The surface this binder covers on its target is part greasy, part positively charged. Most of it is helix, with nonpolar side chains lying close to arginines, lysines and a histidine, and a short loop completes the patch. The target is a DUF982 domain-containing protein from Rhizobiaceae, and the sequence below may be just one domain of it. The binder is a nanobody of 120 residues, numbered sequentially along the chain.

Target sequence: MKAAEWSKVVWLEIGDGNPTRIRVSNSRQAAECLLERWSRKNNRAYKHAVMGCSRALKGLISDEIARIFLVEAAKQANYSFTVTKNENSVSKLEAEIAAITDQLLAAERAQISAH
Starting nanobody: QVQLQESGGGLVQPGGSLRLSCAASGSISSDNIMGWYRQTPGNQRELVATIFDGGITEYADSLKGRFTISRENAENTVYLQMNSLKPEDTAIYYCKYLDLGGDFYEDEYWGQGTQVTVSS

Structure prediction before any mutation:
């Protein structure tokens, strides 16, 4: 299933002494990070993040919940992180306006063609 | 495996309040998300609120401040407090249970729905 962009980006710093900064902006990237980069995996916060990302990728929970679980797992692992606005995401309202606009244009076109 | 029983719907005047309940029974996993969705005819179900058993919540943006979700883990019951109700809140409200543990035949379960009607 295609991963949707989160409304916010999580920037993680993972690694002792020379941490790597990792950009996570969707549930697929979060799942990959949890599986490939995480050092502390034997705890509930980690388990919830992995399962949350899995459920979000199936479309069963919102991607925003998966992001929250990732942040909680980062706190439990004592990783530094920041959260910023994702300029690549589209708000629900903006998407609804675009859909309504498309419907109105199609209806106008149909009226013209019916004459 | 999981059965959901919704209650608390009904008819209410604009500005009024209702409290919905959803009790989960049967085989209950220790890691789950419960919540409420609503649906009007001809439209897809939309999120109202969800709550994880650890207290993490999510609300539809338009409903923040008017609706509050809460959970009684000992009774496996979630509640939706709906205040300042408006006619546009009229819908069928569905309870949802999502298993996070992978223990069940299906990942998600839905209630039968309860009607909420806000009319002057």

The target's nonpolar residues here include M51, L60, I61, I65, I68 and F69, and its positive charges are R44, K47, R55 and K58. In the starting design, the binder's D31 formed a salt bridge with R44 and a hydrogen bond to H48. I33, F52 and I56 covered the greasy side around F69, and E58 hydrogen-bonded to S62. From the third loop, K96 reached the backbone of L60, L98 sat against R55, L60 and I61, and D107 paired with R55 and K58.

All structures and all shifts in binding described here came from computation, not from experiments. Each mutant was compared with the parent, meaning the best design up to that point.

**Mutant 1: positions 53, 56, 100 and 107**

The swaps were D to Y at position 53, I to R at 56, L to V at 100 and D to N at 107. In the parent, I56 sat on the target's I68 and F69, and D107 held its salt bridges with R55 and K58 while resting on L60. D53 and L100 made only marginal contact. The combination was predicted to weaken binding by a wide margin, so the parent stayed. The model gave no reliable placement for the new side chains. One likely contributor is the arginine at 56, which would put a positive charge against a nonpolar patch.

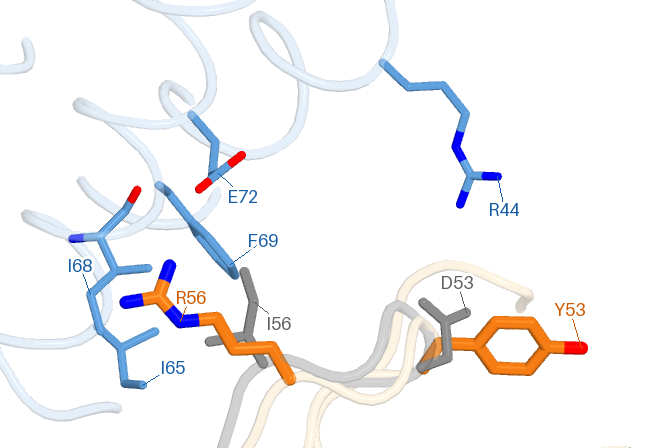
I to R at position 56 and D to Y at position 53, laid onto the earlier design's pose, with the old side chains gray, the new ones orange and the target's R44, I65, I68, F69 and E72 blue. Here and below, any dashes link polar atoms that lie close in one sampled model; the text goes by what most predictions agree on, which may be fewer bonds.

**Mutant 2: positions 31 and 52**

Here D became Y at position 31 and F became W at position 52. D31 held the target's R44 and H48, while F52 lay against H48 and F69. This mutant scored far below the parent and was not carried forward. Neither new residue had a trustworthy pose. Tryptophan is larger than phenylalanine, and the space beside H48 and F69 may not accommodate it, though the swap at 31 could share the blame.

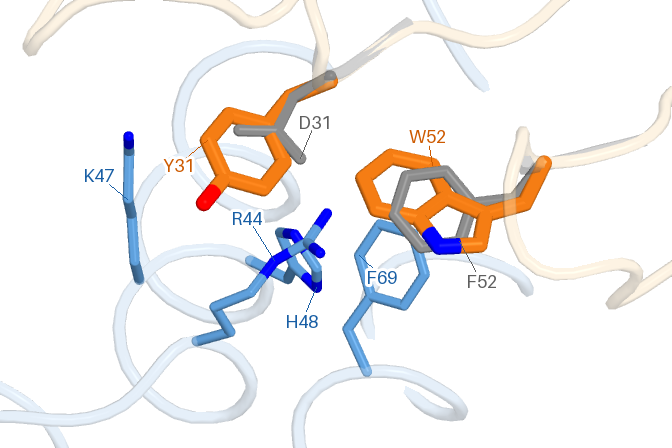
D to Y at position 31 and F to W at position 52, laid onto the earlier design's pose, near the target's R44, K47, H48 and F69.

**Mutant 3: positions 58 and 102**

The swaps were E to T at position 58 and G to F at 102. E58 hydrogen-bonded to the target's S62 and rested on I65; G102 only grazed M51 and R55. Together they were computed to be strongly unfavorable, and the parent was kept. No dependable interface emerged from the model. Phenylalanine at 102 adds a large ring where there had been no side chain at all, which may have crowded the loop.

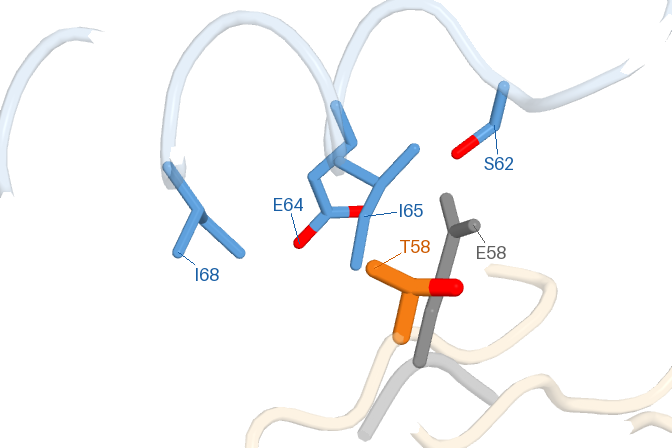
E to T at position 58, near the target's S62, E64, I65 and I68.

**Mutant 4: positions 30 and 58**

S went to D at position 30, and E went to Q at 58. S30 had slight contact with the target's R44, and E58 had its hydrogen bond to S62 and its packing against I65. Binding was predicted to be much weaker, leaving the parent in place. The new residues could not be placed with confidence. The contacts don't explain this one: an acid near R44 looks reasonable on charge, and glutamine is close to glutamate in size.

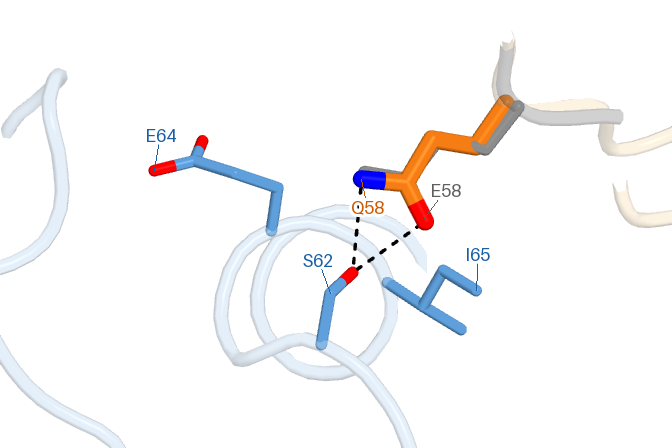
E to Q at position 58, near the target's S62, E64 and I65.

**Mutant 5: positions 31, 52 and 58**

This mutant combined D to E at position 31, F to V at 52 and E to N at 58. The old residues were the partner of the target's R44 and H48, the aromatic cover on H48 and F69, and the residue bonded to S62. It was predicted to impair binding severely, and the parent stood. Again the modelled interface was unreliable. Valine is much smaller than phenylalanine, so it would probably cover less of H48 and F69.

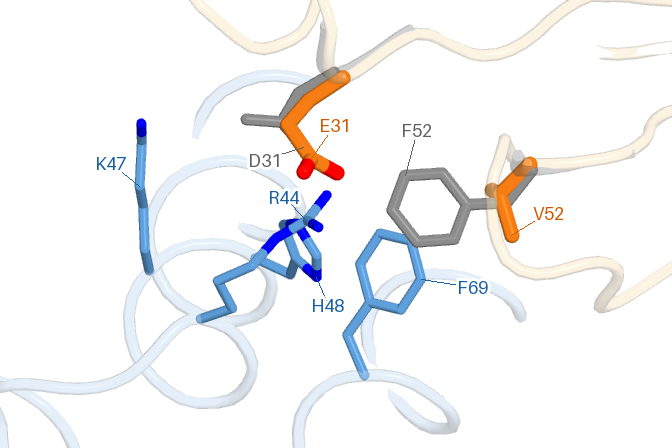
D to E at position 31 and F to V at position 52, laid onto the earlier design's pose, near the target's R44, K47, H48 and F69.

**Mutant 6: positions 100 and 102**

L was swapped for P at position 100, and G for L at 102. Both old residues touched the target's M51 and R55 only lightly, with L100 also near F69. Even so, the pair scored far below the parent, which was retained. The model offered no firm position for either residue. Proline restricts the backbone, and that may not suit the shape this loop needs.

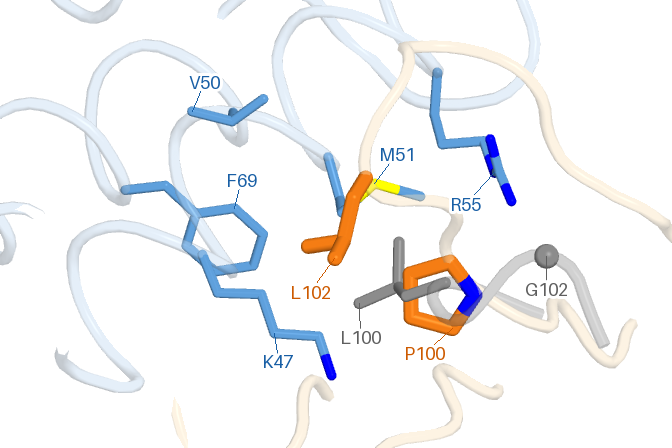
L to P at position 100 and G to L at position 102, laid onto the earlier design's pose, near the target's K47, V50, M51, R55 and F69.

**Mutant 7: positions 100, 102 and 103**

The swaps were L to M at position 100, G to V at 102 and D to L at 103. L100 and G102 had marginal contacts, and D103 had no steady contact with the target. This mutant was predicted to bind more tightly than the parent, and it became the new parent. M100 now packed against the target's M51, R55 and F69, and L103 against M51. The backbones of V102, L103 and Y105 hydrogen-bonded to R55, and D99 gained a salt bridge with it, while D107 lost its own. Nonpolar side chains beside M51 are a plausible source of the gain.

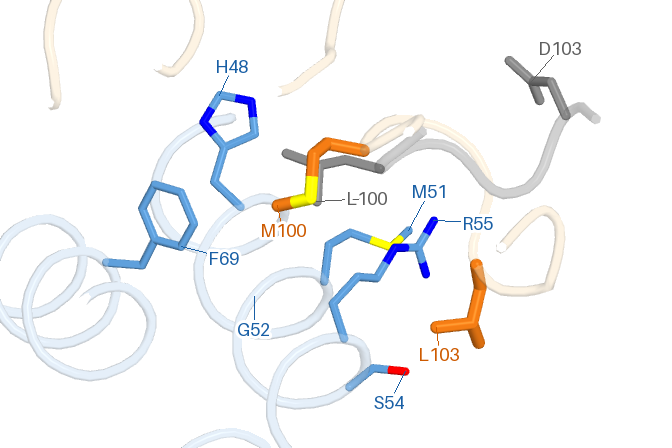
L to M at position 100 and D to L at position 103, near the target's H48, M51, G52, S54, R55 and F69.

**Mutant 8: positions 31, 33, 57 and 108**

Four swaps came together: D to G at position 31, I to L at 33, T to F at 57 and E to S at 108. D31 held the target's R44 and H48, I33 sat on I61, T57 lightly touched I68, and E108 rested on L60. The result was computed to be about even with the parent, which was kept. G31 and S108 had no steady contact, and the D99 salt bridge with R55 disappeared. L33 covered both I61 and F69, and that extra nonpolar contact may have offset some of the losses.

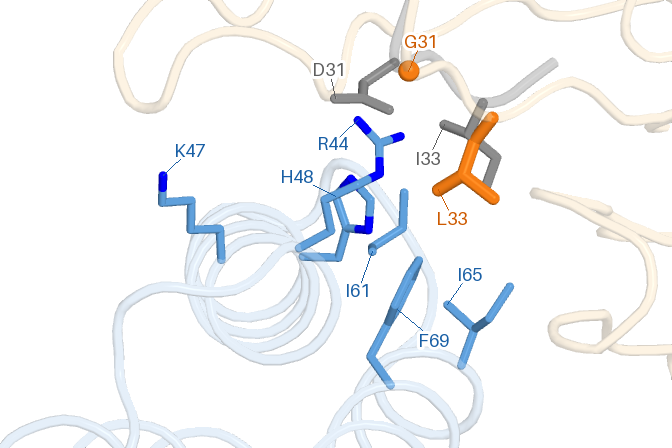
I to L at position 33 and D to G at position 31, near the target's R44, K47, H48, I61, I65 and F69.

**Mutant 9: positions 33, 57, 96 and 102**

I became Q at position 33, T became L at 57, K became L at 96 and V became A at 102. In the parent, I33 packed on the target's I61, K96 hydrogen-bonded to the backbone of L60, and the backbone of V102 bonded to R55. This group was predicted to weaken binding greatly, so the parent remained. The whole pose shifted: I56 came off I68 and F69, A102's backbone bonded to K47 instead, and the binder's Y37 picked up the backbone of L60. Leucine cannot make lysine's side-chain hydrogen bond, which may have helped unsettle the old arrangement.

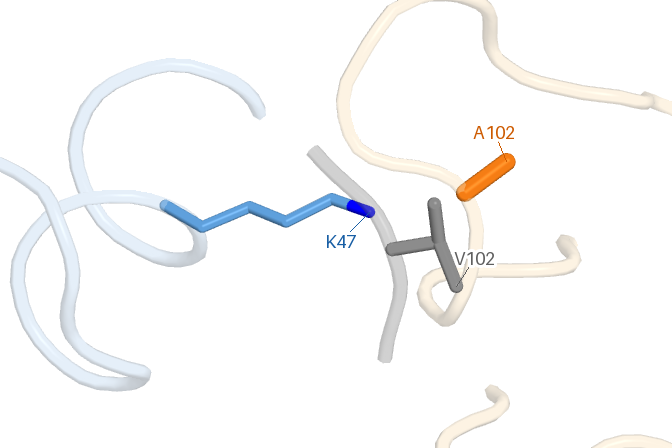
V to A at position 102, with the old binder laid onto the new pose, near the target's K47.

**Mutant 10: positions 52, 98 and 105**

The swaps were F to W at position 52, L to Y at 98 and Y to H at 105. F52 lay on the target's H48 and F69, L98 packed against R55 and L60, and Y105 bonded to R55 through its backbone. The trio was computed to be highly unfavorable and was dropped. None of the three could be positioned reliably. Tyrosine is bulkier than leucine and carries a polar group, so it may sit poorly against L60.

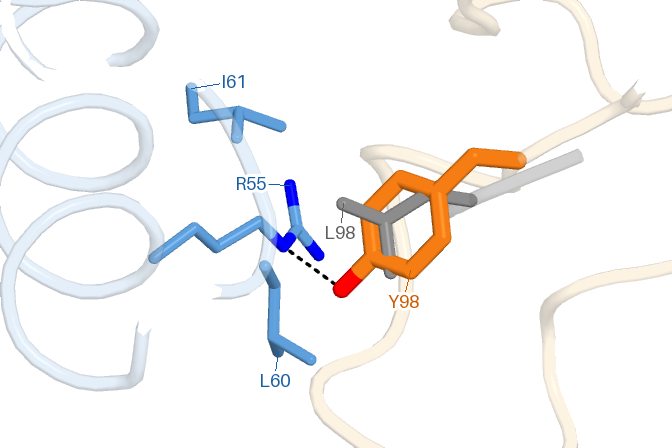
L to Y at position 98, near the target's R55, L60 and I61.

**Mutant 11: positions 103 and 106**

L was changed to F at position 103, and E to D at 106. L103 packed on the target's M51, with its backbone bonded to R55; E106 had salt bridges with R55 and K58 and lay against K58 and L60. The mutant scored above the parent and replaced it. F103 kept its earlier contacts and added S54. D106 kept the salt bridge with K58 and packed on R55 and L60, but lost its salt bridge with R55. The larger aromatic side chain probably helped by covering more surface, though the two swaps cannot be separated.

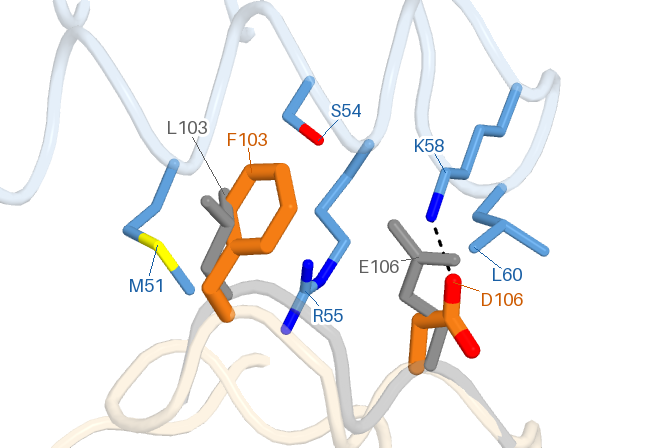
E to D at position 106 and L to F at position 103, near the target's M51, S54, R55, K58 and L60.

**Mutant 12: positions 98, 103 and 105**

This one carried L to F at position 98, F to M at 103 and Y to D at 105. L98 rested on the target's R55 and L60, F103 on M51 and S54, and the backbones of 103 and 105 both bonded to R55. Binding was predicted to be far weaker, and the parent was retained. The modelled contacts were too uncertain to read. Phenylalanine at 98 is bulkier than leucine and may not fit there.

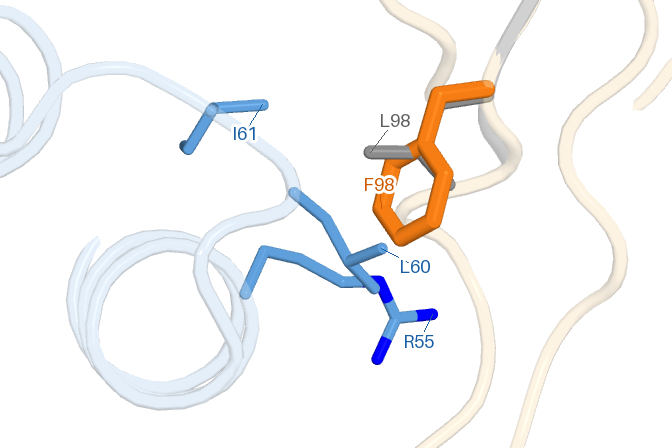
L to F at position 98, laid onto the earlier design's pose, near the target's R55, L60 and I61.

**Mutant 13: positions 58, 100 and 103**

The swaps were E to D at position 58, M to L at 100 and F to D at 103. E58 was bonded to the target's S62, M100 packed on M51 and F69, and F103 covered M51 and S54. The set was predicted to impair binding badly and went no further. D58 kept its hydrogen bond to S62, and L100 touched R55 and F69, but D103 only skimmed R55. The backbone bonds from G101 to K47 and from Y105 to R55 were lost, as was D99's salt bridge. A charged residue is a poor replacement for an aromatic one beside M51, which probably contributed.

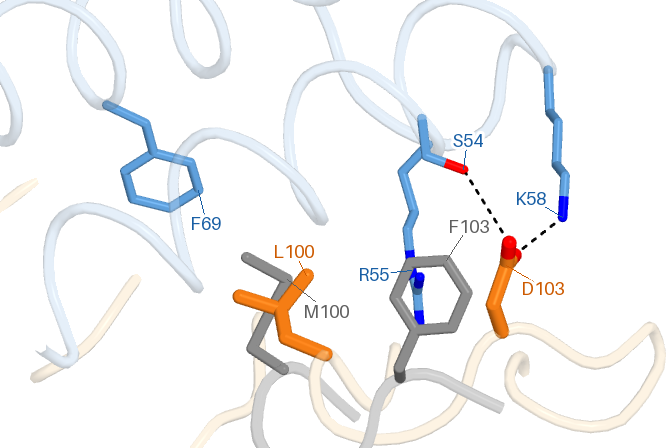
M to L at position 100 and F to D at position 103, with the old binder laid onto the new pose, near the target's S54, R55, K58 and F69.

**Mutant 14: positions 103 and 106**

F went to Y at position 103, and D went to E at 106. F103 covered the target's M51 and S54, while D106 paired with K58 and packed on R55 and L60. The mutant scored far below the parent, so nothing changed hands. Neither new residue kept a steady contact, and D99 lost its salt bridge with R55. Glutamate has the same charge as aspartate, so charge alone doesn't explain it; tyrosine's added polarity near M51 may have mattered.

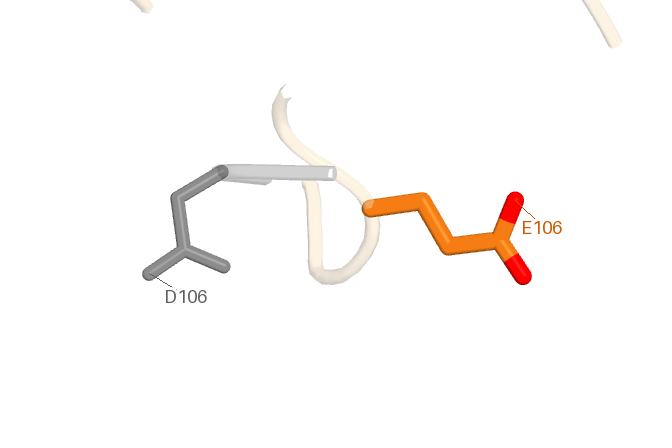
D to E at position 106, with the old binder laid onto the new pose and no target residue close enough to be drawn.

**Mutant 15: positions 28, 53, 58 and 103**

The swaps were I to V at position 28, D to T at 53, E to D at 58 and F to L at 103. I28 had no steady contact, D53 barely reached the target's R44, E58 held S62 and I65, and F103 covered M51 and S54. Together they were predicted to strengthen binding, and this design became the parent. D58 kept both of its predecessor's contacts, L103 kept M51 and the backbone bond to R55 but gave up S54, and D106 now also packed on K58. These small changes don't clearly account for the gain.

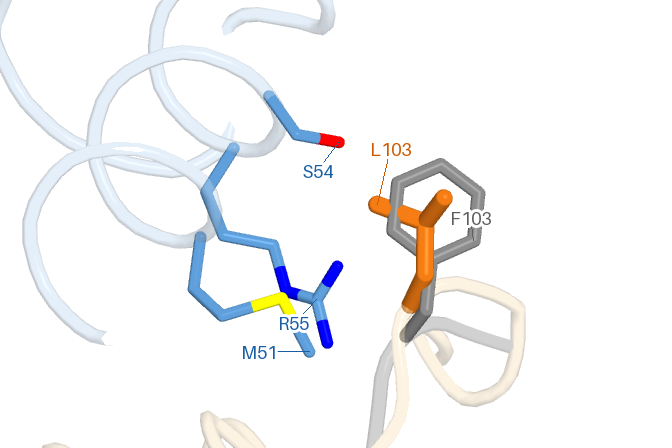
F to L at position 103, near the target's M51, S54 and R55.

**Mutant 16: positions 54, 100, 102 and 103**

G became V at position 54, M became L at 100, V became S at 102 and L became D at 103. G54 had no steady contact, M100 packed on the target's M51 and F69, L103 lay on M51, and the backbones of 102 and 103 bonded to R55. The combination was computed to be very unfavorable, and the parent was kept. The model did not settle on a credible interface. Aspartate at 103 would again set a charge beside nonpolar M51, a likely part of the problem.

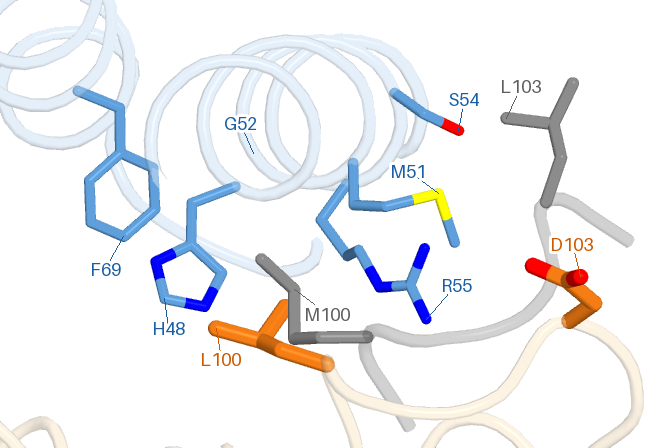
M to L at position 100 and L to D at position 103, near the target's H48, M51, G52, S54, R55 and F69.

**Mutant 17: positions 52, 58, 101 and 103**

The swaps were F to Y at position 52, D to W at 58, G to Q at 101 and L to D at 103. F52 covered the target's H48 and F69, D58 bonded to S62, G101's backbone bonded to K47, and L103 sat on M51. This mutant was predicted to bind much more weakly, and the parent held. No placement could be trusted. Tryptophan is far larger than aspartate and has no negative charge, so it is probably a poor stand-in at 58.

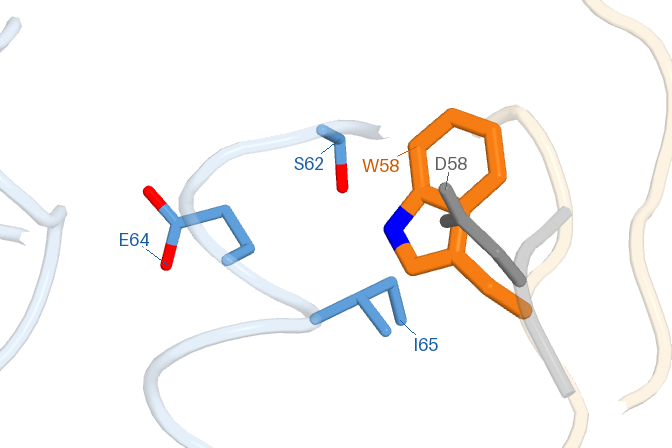
D to W at position 58, laid onto the earlier design's pose, near the target's S62, E64 and I65.

**Mutant 18: positions 57 and 58**

T was swapped for D at position 57, and D for V at 58. T57 only brushed the target's I65, while D58 hydrogen-bonded to S62 and packed on I65. The pair was predicted to weaken binding, clearly though not drastically, and the parent stayed. V58 packed on E64 and I65, and D57 found no steady contact. Valine's side chain cannot hydrogen-bond, so the link to S62 was gone, which may explain some of the drop.

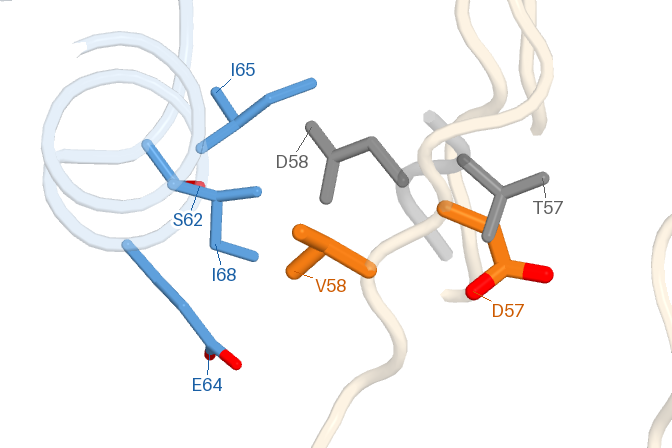
D to V at position 58 and T to D at position 57, near the target's S62, E64, I65 and I68.

**Where it ended up, and what this target wants**

The best design overall was mutant 15, predicted to bind far more tightly than the starting nanobody.

Final nanobody: QVQLQESGGGLVQPGGSLRLSCAASGSVSSDNIMGWYRQTPGNQRELVATIFTGGITDYADSLKGRFTISRENAENTVYLQMNSLKPEDTAIYYCKYLDMGVLFYDDEYWGQGTQVTVSS

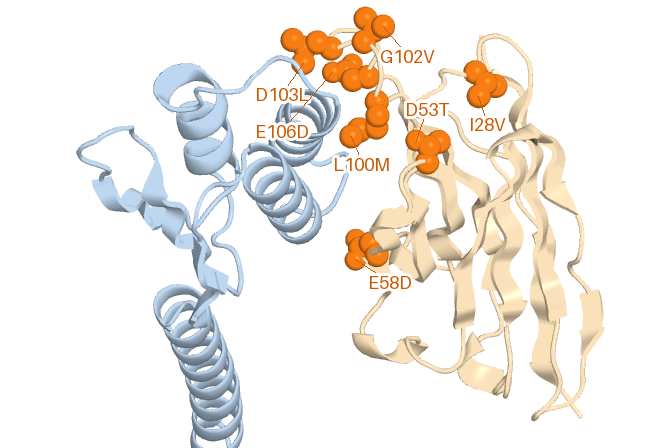
The whole final complex, with the target pale blue, the binder pale orange and the side chains that differ from the start shown as orange spheres.

Every mutant combined at least two swaps, so these lessons are what the predictions favor, not proof about single residues.

The third loop carries much of the interface. Position 103 favors a nonpolar side chain against the target's M51: L and F both appeared in improved designs, while D, M and Y appeared in groups that fell far behind. M at 100 and V at 102 arrived with the first gain, and each replacement tried afterwards came in a losing group. Position 98 looks best as L, since Y and F both came with large losses. An acid at 106 suits K58, with D in the final design. K96 is worth keeping for its bond to the backbone of L60.

On the other side, F at 52 suits H48 and F69; W, V and Y all came in groups that did much worse. I56 belongs on the greasy patch, where a positive charge looks risky. At 58, a short acid that reaches S62 is favored, although D also appeared in one losing group. D31 pairs sensibly with R44, yet a mutant with G there came out even, so it may not be indispensable.

What to avoid, then, is charge beside M51, bulk at 98, and the loss of nonpolar cover around F69.